# Fitting a helical minibinder to a response regulator

The target is a response regulator from Alphaproteobacteria, possibly a single domain of it: MTGPLFQKHILTVEDEPLVAMLLEDMLEQEGAIVVGPSMRLDQAMELAQTRKIDAAILDVNLGGQNSFALAELLKERGVPHLFVTGYGESVRSEAQTDAPILAKPFRVTEVRDVLVRLLSETAGR

The starting design is an 86-residue minibinder: SVKRLAAAIRPFLEIPDPERLASLNETIRQLFELASPARMKRLFSELPGEERVADMTPDEVAARYRALARDQAAFVREIKENLAPQ

Here is the predicted structure of the unmutated complex.
């Protein structure tokens, strides 16, 4: 399979196990390389600093911690990312408004399409 | 793996928020659509109370649980009736 996510390294940070499994299954079907999935912010920060990452999917809330520090690290490293929010969560004020935001429940095709767009925009640089 | 599925379901059994239950159901529906029939049979063979899965082919298991997951109201009722303590 040679689609636009083929062999791209996608960091997945999600603390709900079924959602993490769904994202992992979609990414594997697209031929991507899943980094993680990580359910913990400290583990995700380690992966972001030590692994090759082409794009990231970030749950906003990881067990009461937000993922905004991780998003800043990824931005500093030139890694595009999108946020995923739980029902009723707010990503106002402290979040970067430039990153795409998808609410749960999402369709995995929406995540795939956002990732493709993000990678296309980064490659154009 | 199957242990990840069991761990994901356990918090659902405690005190599910209805909106969270609906979100969980949609996630499961999509997961079942992506999973191969063989993976689905493996997953459901390890859940307690699903002895009849052993007698079903992978295609039969996939068809049954994909259909169940698509009917969100029936799926929520099935979960509450079959996984709640009496």
């Amino acid at each position: 399979m040679t689609g636009p996510l083929f062999q791209k390294h996608i960091l997945t940070v999600e603390d709900e196990p079924l959602v993490a499994m769904l994202l992992e299954d979609m990414l594997e079907q697209e031929g991507a390389i899943v980094v993680g999935p990580s359910m913990r912010l400290d583990q995700a920060m380690e992966l972001a600093q030590t692994r090759k990452i082409d794009a990231a999917i970030l749950d906003v809330n990881l067990g009461g911690q937000n993922s905004f520090a991780l998003a800043e690290l990824l931005k500093e490293r030139g890694v595009p990312h999108l946020f995923v929010t739980g029902y009723g969560e707010s990503v106002r004020s402290e979040a970067q408004t430039d990153a795409p935001i998808l609410a749960k429940p999402f369709r995995v095709t929406e995540v795939r399409d956002v990732l493709v767009r993000l990678l296309s925009e980064t490659a154009g640089r | 793996s199957v242990k990840r599925l069991a761990a994901a379901i356990r918090p659902f059994l405690e005190i599910p928020d209805p909106e969270r239950l609906a979100s969980l159901n949609e996630t499961i529906r999509q997961l079942f659509e992506l999973a191969s029939p063989a993976r689905m049979k493996r997953l459901f063979s390890e859940l307690p109370g699903e002895e009849r899965v052993a007698d079903m082919t992978p295609d039969e298991v996939a068809a049954r649980y994909r259909a169940l997951a698509r009917d969100q109201a029936a799926f929520v009722r099935e979960i509450k009736e079959n996984l709640a303590p009496q």

The site on the target has a helical part, made of Pro17, Leu18, Val19, Met21, Leu22, Asp25, Met26, Gln29 and Val108. Loops supply Glu16, Tyr87, Pro105, Phe106 and Arg107. Every structure and outcome here is computed, and nothing has been measured.

A script picks the swaps. Each step is compared with the parent, the best design so far, and only an improvement replaces it. The starting design has no reliable predicted placement on the target, so its residues have no contacts to report.

## Helix 2 and its neighbours

Step 1 pairs S23E with L34F, both in the binder's helix 2, where neither Ser23 nor Leu34 has a known partner. Scored together, their predicted verdict is a loss. The variant finds no settled position either. One swap adds a charge and the other an aromatic ring, but there are no contacts to show which is responsible.

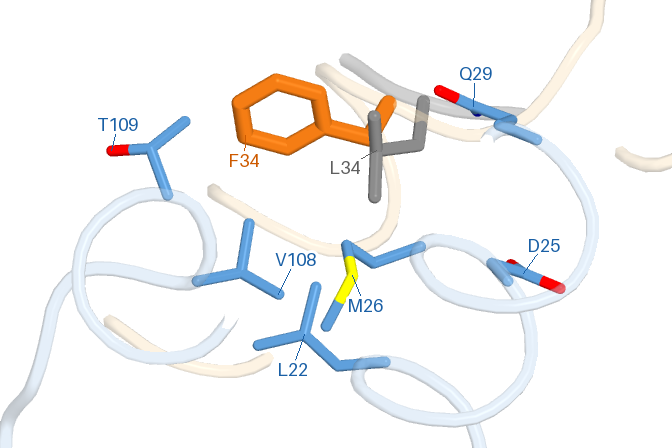
L34F near target Leu22, Asp25, Met26 and Gln29, with the old side chain in gray, the new one in orange and target residues in blue. Dashes in these pictures mark polar contacts in a single prediction; only those that persist from model to model count as bonds in the text.

Step 2 is R39K, in helix 3, where the binder's Arg39 has no assigned contact. Checked in silico, it looks like a wash. Lys39 does form a salt bridge with target Asp25, and keeping the positive charge may be why the outcome changes so little. The parent keeps its arginine.

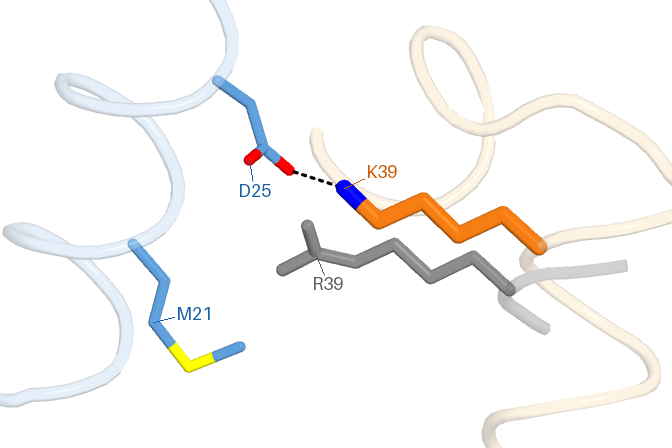
R39K beside target Met21 and Asp25.

Step 3 combines L5Q in helix 1 with L34F, replacing two binder leucines whose partners are undefined. Once these are introduced, the design is predicted to bind more weakly. Its placement stays uncertain. Phe34 has now appeared in two losing pairs, which makes it a suspect, though it has not been tested alone.

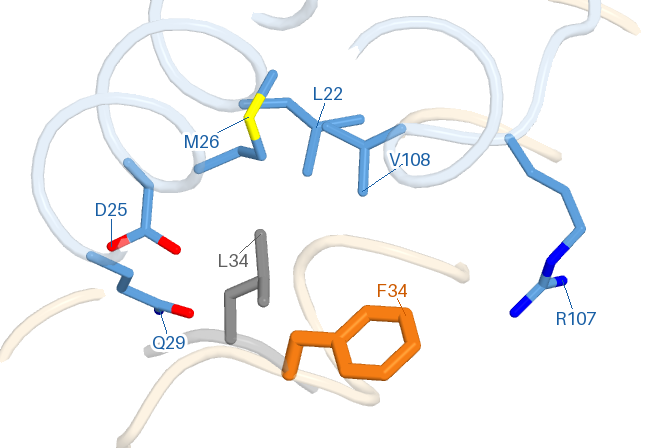
L34F near target Leu22, Asp25, Met26 and Val108.

Step 4 makes R20K and L24P in helix 2, again with no established contacts for the old residues. The computed verdict is a loss, and the binder still has no dependable position. Proline lacks the backbone NH that a helix uses for hydrogen bonding, so Pro24 is the likelier cause, but the pair cannot be separated.

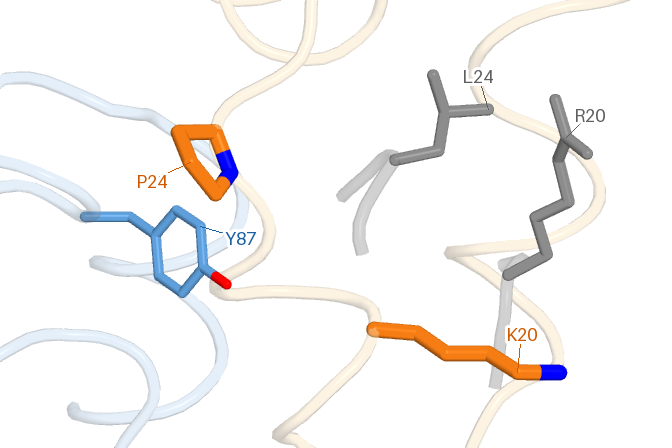
L24P and R20K with target Tyr87, the old binder laid onto the new pose.

## The middle and end of helix 2

Step 5 is T27V, at a binder threonine with no known partner in the middle of helix 2. In silico, this looks like an upgrade. The binder now has a credible position, with Val27 nestled against target Leu18, Val19 and Leu22. Valine is nearly the same shape as threonine but has a methyl in place of the hydroxyl. That probably spares the cost of burying a polar group among hydrophobic side chains. T27V is carried forward.

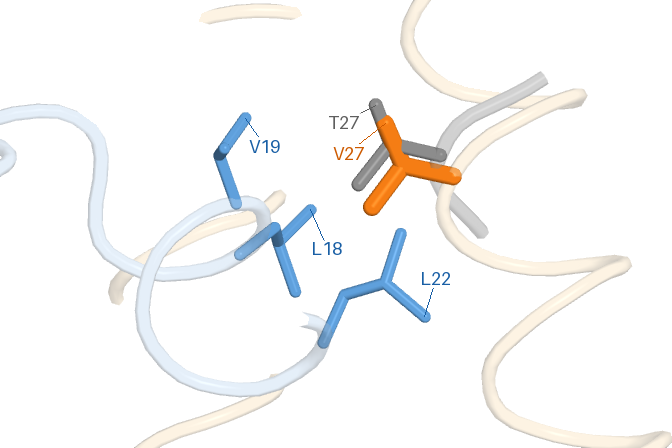
T27V against target Leu18, Val19 and Leu22.

Step 6, L24E, replaces a binder leucine that rests against target Leu18. With glutamate there, the design becomes a weaker predicted binder, and its placement is uncertain again. A carboxylate is a poor partner for leucine, so this position probably needs to stay hydrophobic. That reading also fits the earlier loss with Pro24, which offers less side chain to pack.

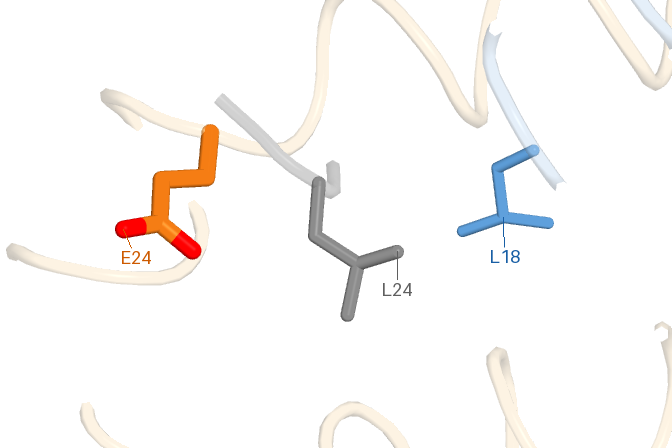
L24E beside target Leu18.

Step 7 brings in N25H and E26F. The binder's Asn25 has no lasting contact with the target, while its Glu26 forms a salt bridge with target Arg107. The predicted verdict is a large loss, and the variant has no reliable position. Phenylalanine cannot replace the charge pair, on which this parent may depend, although His25 could also contribute.

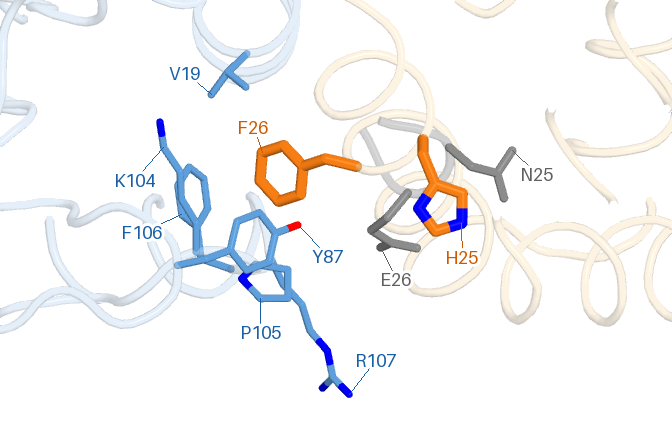
E26F and N25H near target Pro105, Phe106 and Arg107.

Step 8 joins P11R in helix 1 with L34M in helix 2. The binder's Pro11 makes no consistent target contact, and its Leu34 lies against target Asp25 and Met26. Checked computationally, the pair looks like an upgrade. Met34 keeps both neighbours and also reaches target Gln29, while Arg11 has no regular partner. The longer, more flexible methionine may follow the target's helix better, but removing a proline could also steady the binder's helix 1. Neither swap can take sole credit, and both enter the parent.

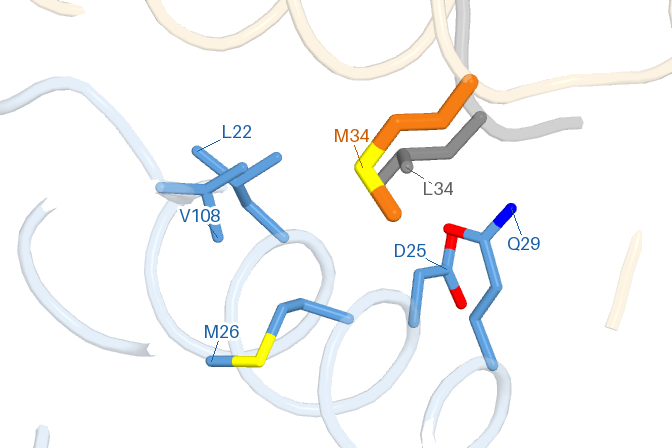
L34M near target Asp25, Met26 and Gln29.

Step 9 is Q30Y. The binder's Gln30 touches target Leu22 and Arg107 and hydrogen-bonds to the backbone of target Phe106 and Val108. Once tyrosine is introduced, predicted binding is far weaker, and the binder no longer settles on the site. Glutamine's amide can both donate and accept hydrogen bonds, which suits an exposed stretch of backbone. A bulky, rigid ring probably cannot reproduce that geometry.

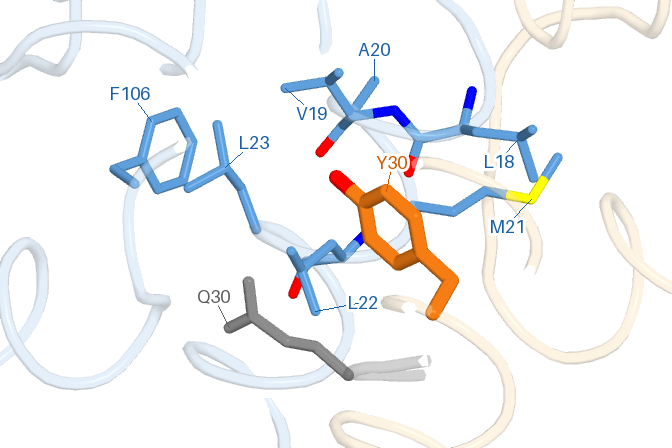
Q30Y near target Leu18, Val19, Leu22 and Phe106, the variant laid onto the earlier design's pose.

Step 10, M34Q, changes the binder methionine that lies across target Asp25, Met26 and Gln29. Scored alone, its predicted verdict is a loss. Gln34 makes a backbone hydrogen bond with target Gln29, but the packing is gone. The two side chains are similar in length, so methionine's nonpolar character is probably what matters next to target Met26.

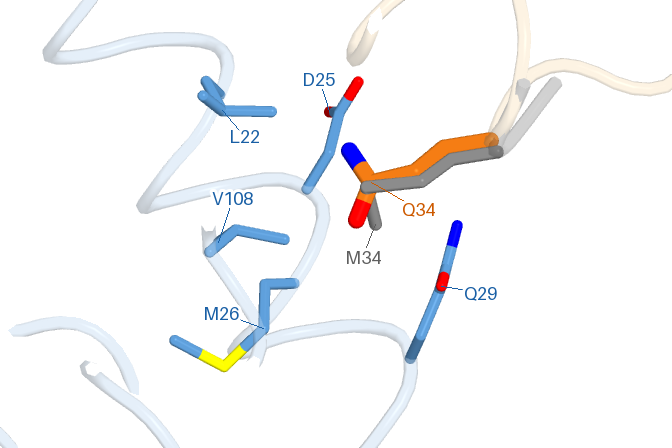
M34Q near target Asp25, Met26 and Gln29.

## Helix 1 and the edge by the target's loops

Step 11 is L5S, in helix 1, where the binder's Leu5 leans on target Met21. In silico, it looks like a downgrade. Ser5 still touches Met21, but a small polar side chain presumably covers much less of it. Serine is also a poorer helix former. The loss in step 3, which included Gln5, is consistent with a hydrophobic preference here.

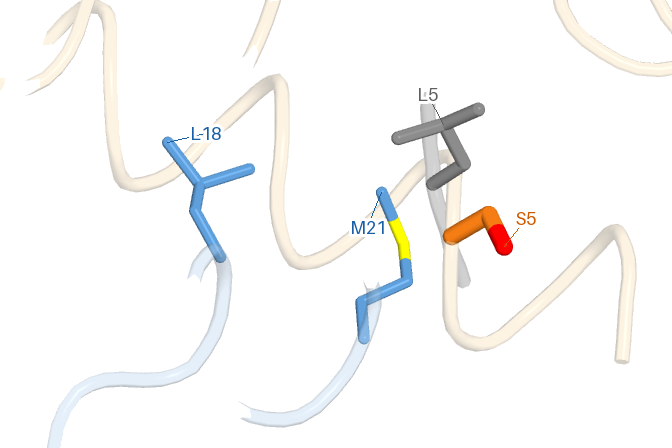
L5S beside target Leu18 and Met21.

Step 12 couples S23A in helix 2 with V76E in helix 5. The binder's Ser23 just grazes target Tyr87 and Pro105, and its Val76 has no persistent target contact. With both swaps in, the design is expected to bind far more weakly, and its placement becomes unreliable. Such light contacts do not explain so large a drop. Glu76 might disturb the binder's own fold, but neither swap is isolated.

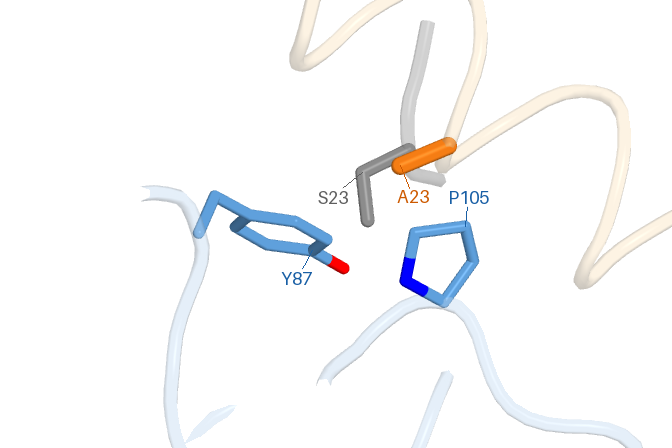
S23A near target Tyr87 and Pro105.

Step 13 applies N25H and E26F to the current parent, which has gained Arg11 and Met34 since step 7. The binder's Asn25 still has no regular partner, and its Glu26 now sits against target Pro105 without the salt bridge. This time the computed verdict is a gain. Phe26 contacts target Pro105 and Arg107, while His25 makes no lasting contact.

An aromatic ring is well suited to lying against proline and arginine. It may pay off here because there is no charge pair left to sacrifice, though His25 could share the credit. The same swaps can evidently have opposite predicted effects in different parents. Both are kept.

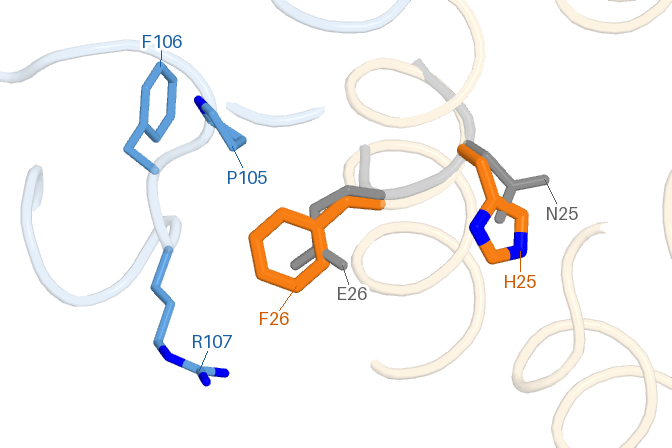
E26F and N25H by target Pro105, Phe106 and Arg107.

## Helix 3

Step 14 is R39Y, at a binder arginine that only brushes target Asp25 in this parent. Checked in silico, it looks like a major downgrade, and the variant has no trustworthy position. Tyrosine removes the positive charge and adds a ring. Attraction to Asp25 may matter more than the faint contact suggests, since charges interact without close packing.

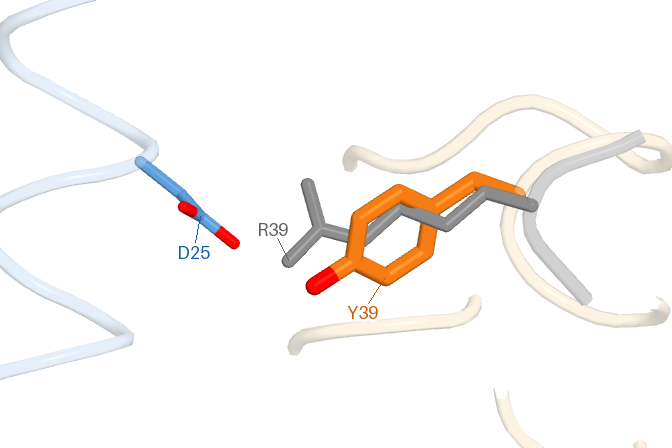
R39Y near target Asp25, the variant laid onto the earlier design's pose.

Step 15, R39M, replaces the same arginine at the fringe of target Asp25. Once methionine is introduced, the design becomes a far weaker predicted binder, again without a settled position. Methionine is long and flexible like arginine, so ring bulk alone is unlikely to explain the tyrosine result. Both uncharged replacements lose heavily, whereas lysine was neutral in the starting design. Charge is the likely common thread.

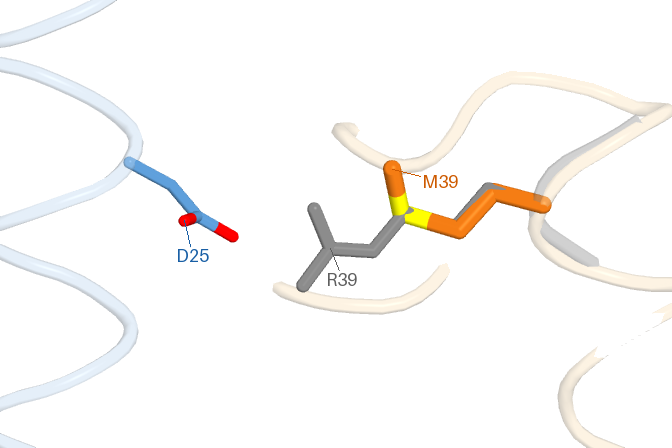
R39M near target Asp25, the variant laid onto the earlier design's pose.

Step 16 is P48V, further along helix 3, where the binder's Pro48 has no consistent contact with the target. The predicted verdict is a large gain. Val48 has no steady partner on the target either, so contacts do not account for it. Replacing proline restores a backbone NH and may let this part of the binder support the interface better. P48V is kept.

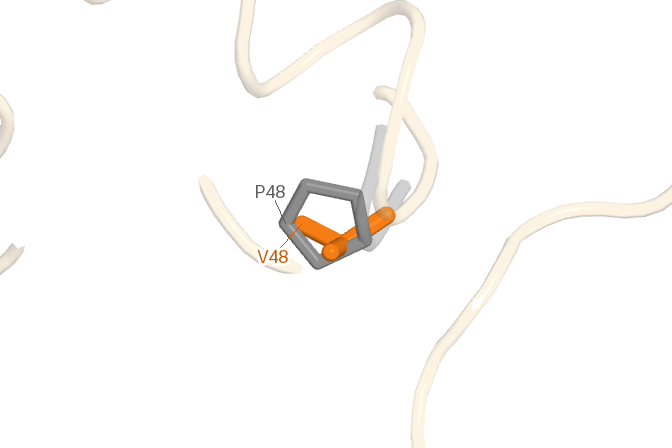
P48V, with no target residue close enough to be drawn.

## The assembled interface

The best design overall carries P11R, N25H, E26F, T27V, L34M and P48V. It is predicted to bind far better than the start, and its modelled interface is well defined.

Its sequence is: SVKRLAAAIRRFLEIPDPERLASLHFVIRQLFEMASPARMKRLFSELVGEERVADMTPDEVAARYRALARDQAAFVREIKENLAPQ

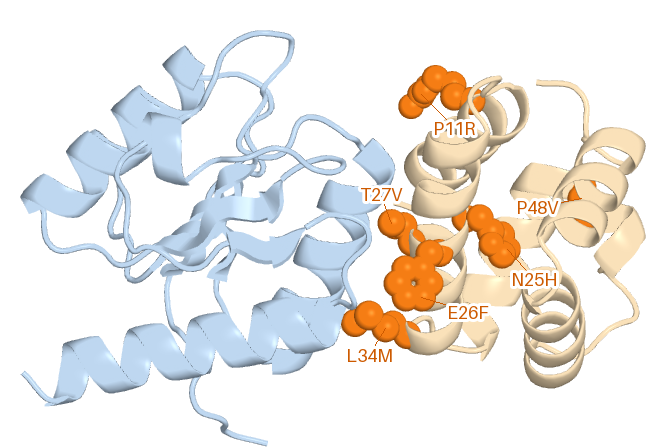
The whole final complex, with the target in pale blue, the binder in pale orange and the side chains that differ from the start as orange spheres.

## What this target wants

The predictions favor a helix that lays hydrophobic side chains over target Leu18, Val19, Met21 and Leu22. The binder's Val27 sits at the centre, flanked by Leu24, Ile28 and Leu31, with Leu5 and Ala8 joining from helix 1. Further along, binder Met34 covers target Asp25, Met26 and Gln29. Polar side chains at binder positions 5, 24, 27 and 34 all fare worse than the hydrophobic ones chosen.

Around that patch, the predictions favor specific polar partners. Binder position 30 suits glutamine, which bonds to the backbone of target Phe106 and Val108. Position 39 suits a positive charge, and Arg39 forms a salt bridge with target Asp25 in the final model. Binder Arg20 likewise pairs with target Glu16, while binder Glu19 and Ser23 lie against target Tyr87, though none of these three was tested alone.

Binder Phe26 fits against target Pro105, Phe106 and Arg107, but it was favored only alongside His25, and only in the parent where Glu26 had no salt bridge. Away from the interface, the predictions prefer valine to proline at binder position 48. They argue against polar groups on the hydrophobic face, tyrosine at position 30 and any loss of charge at position 39.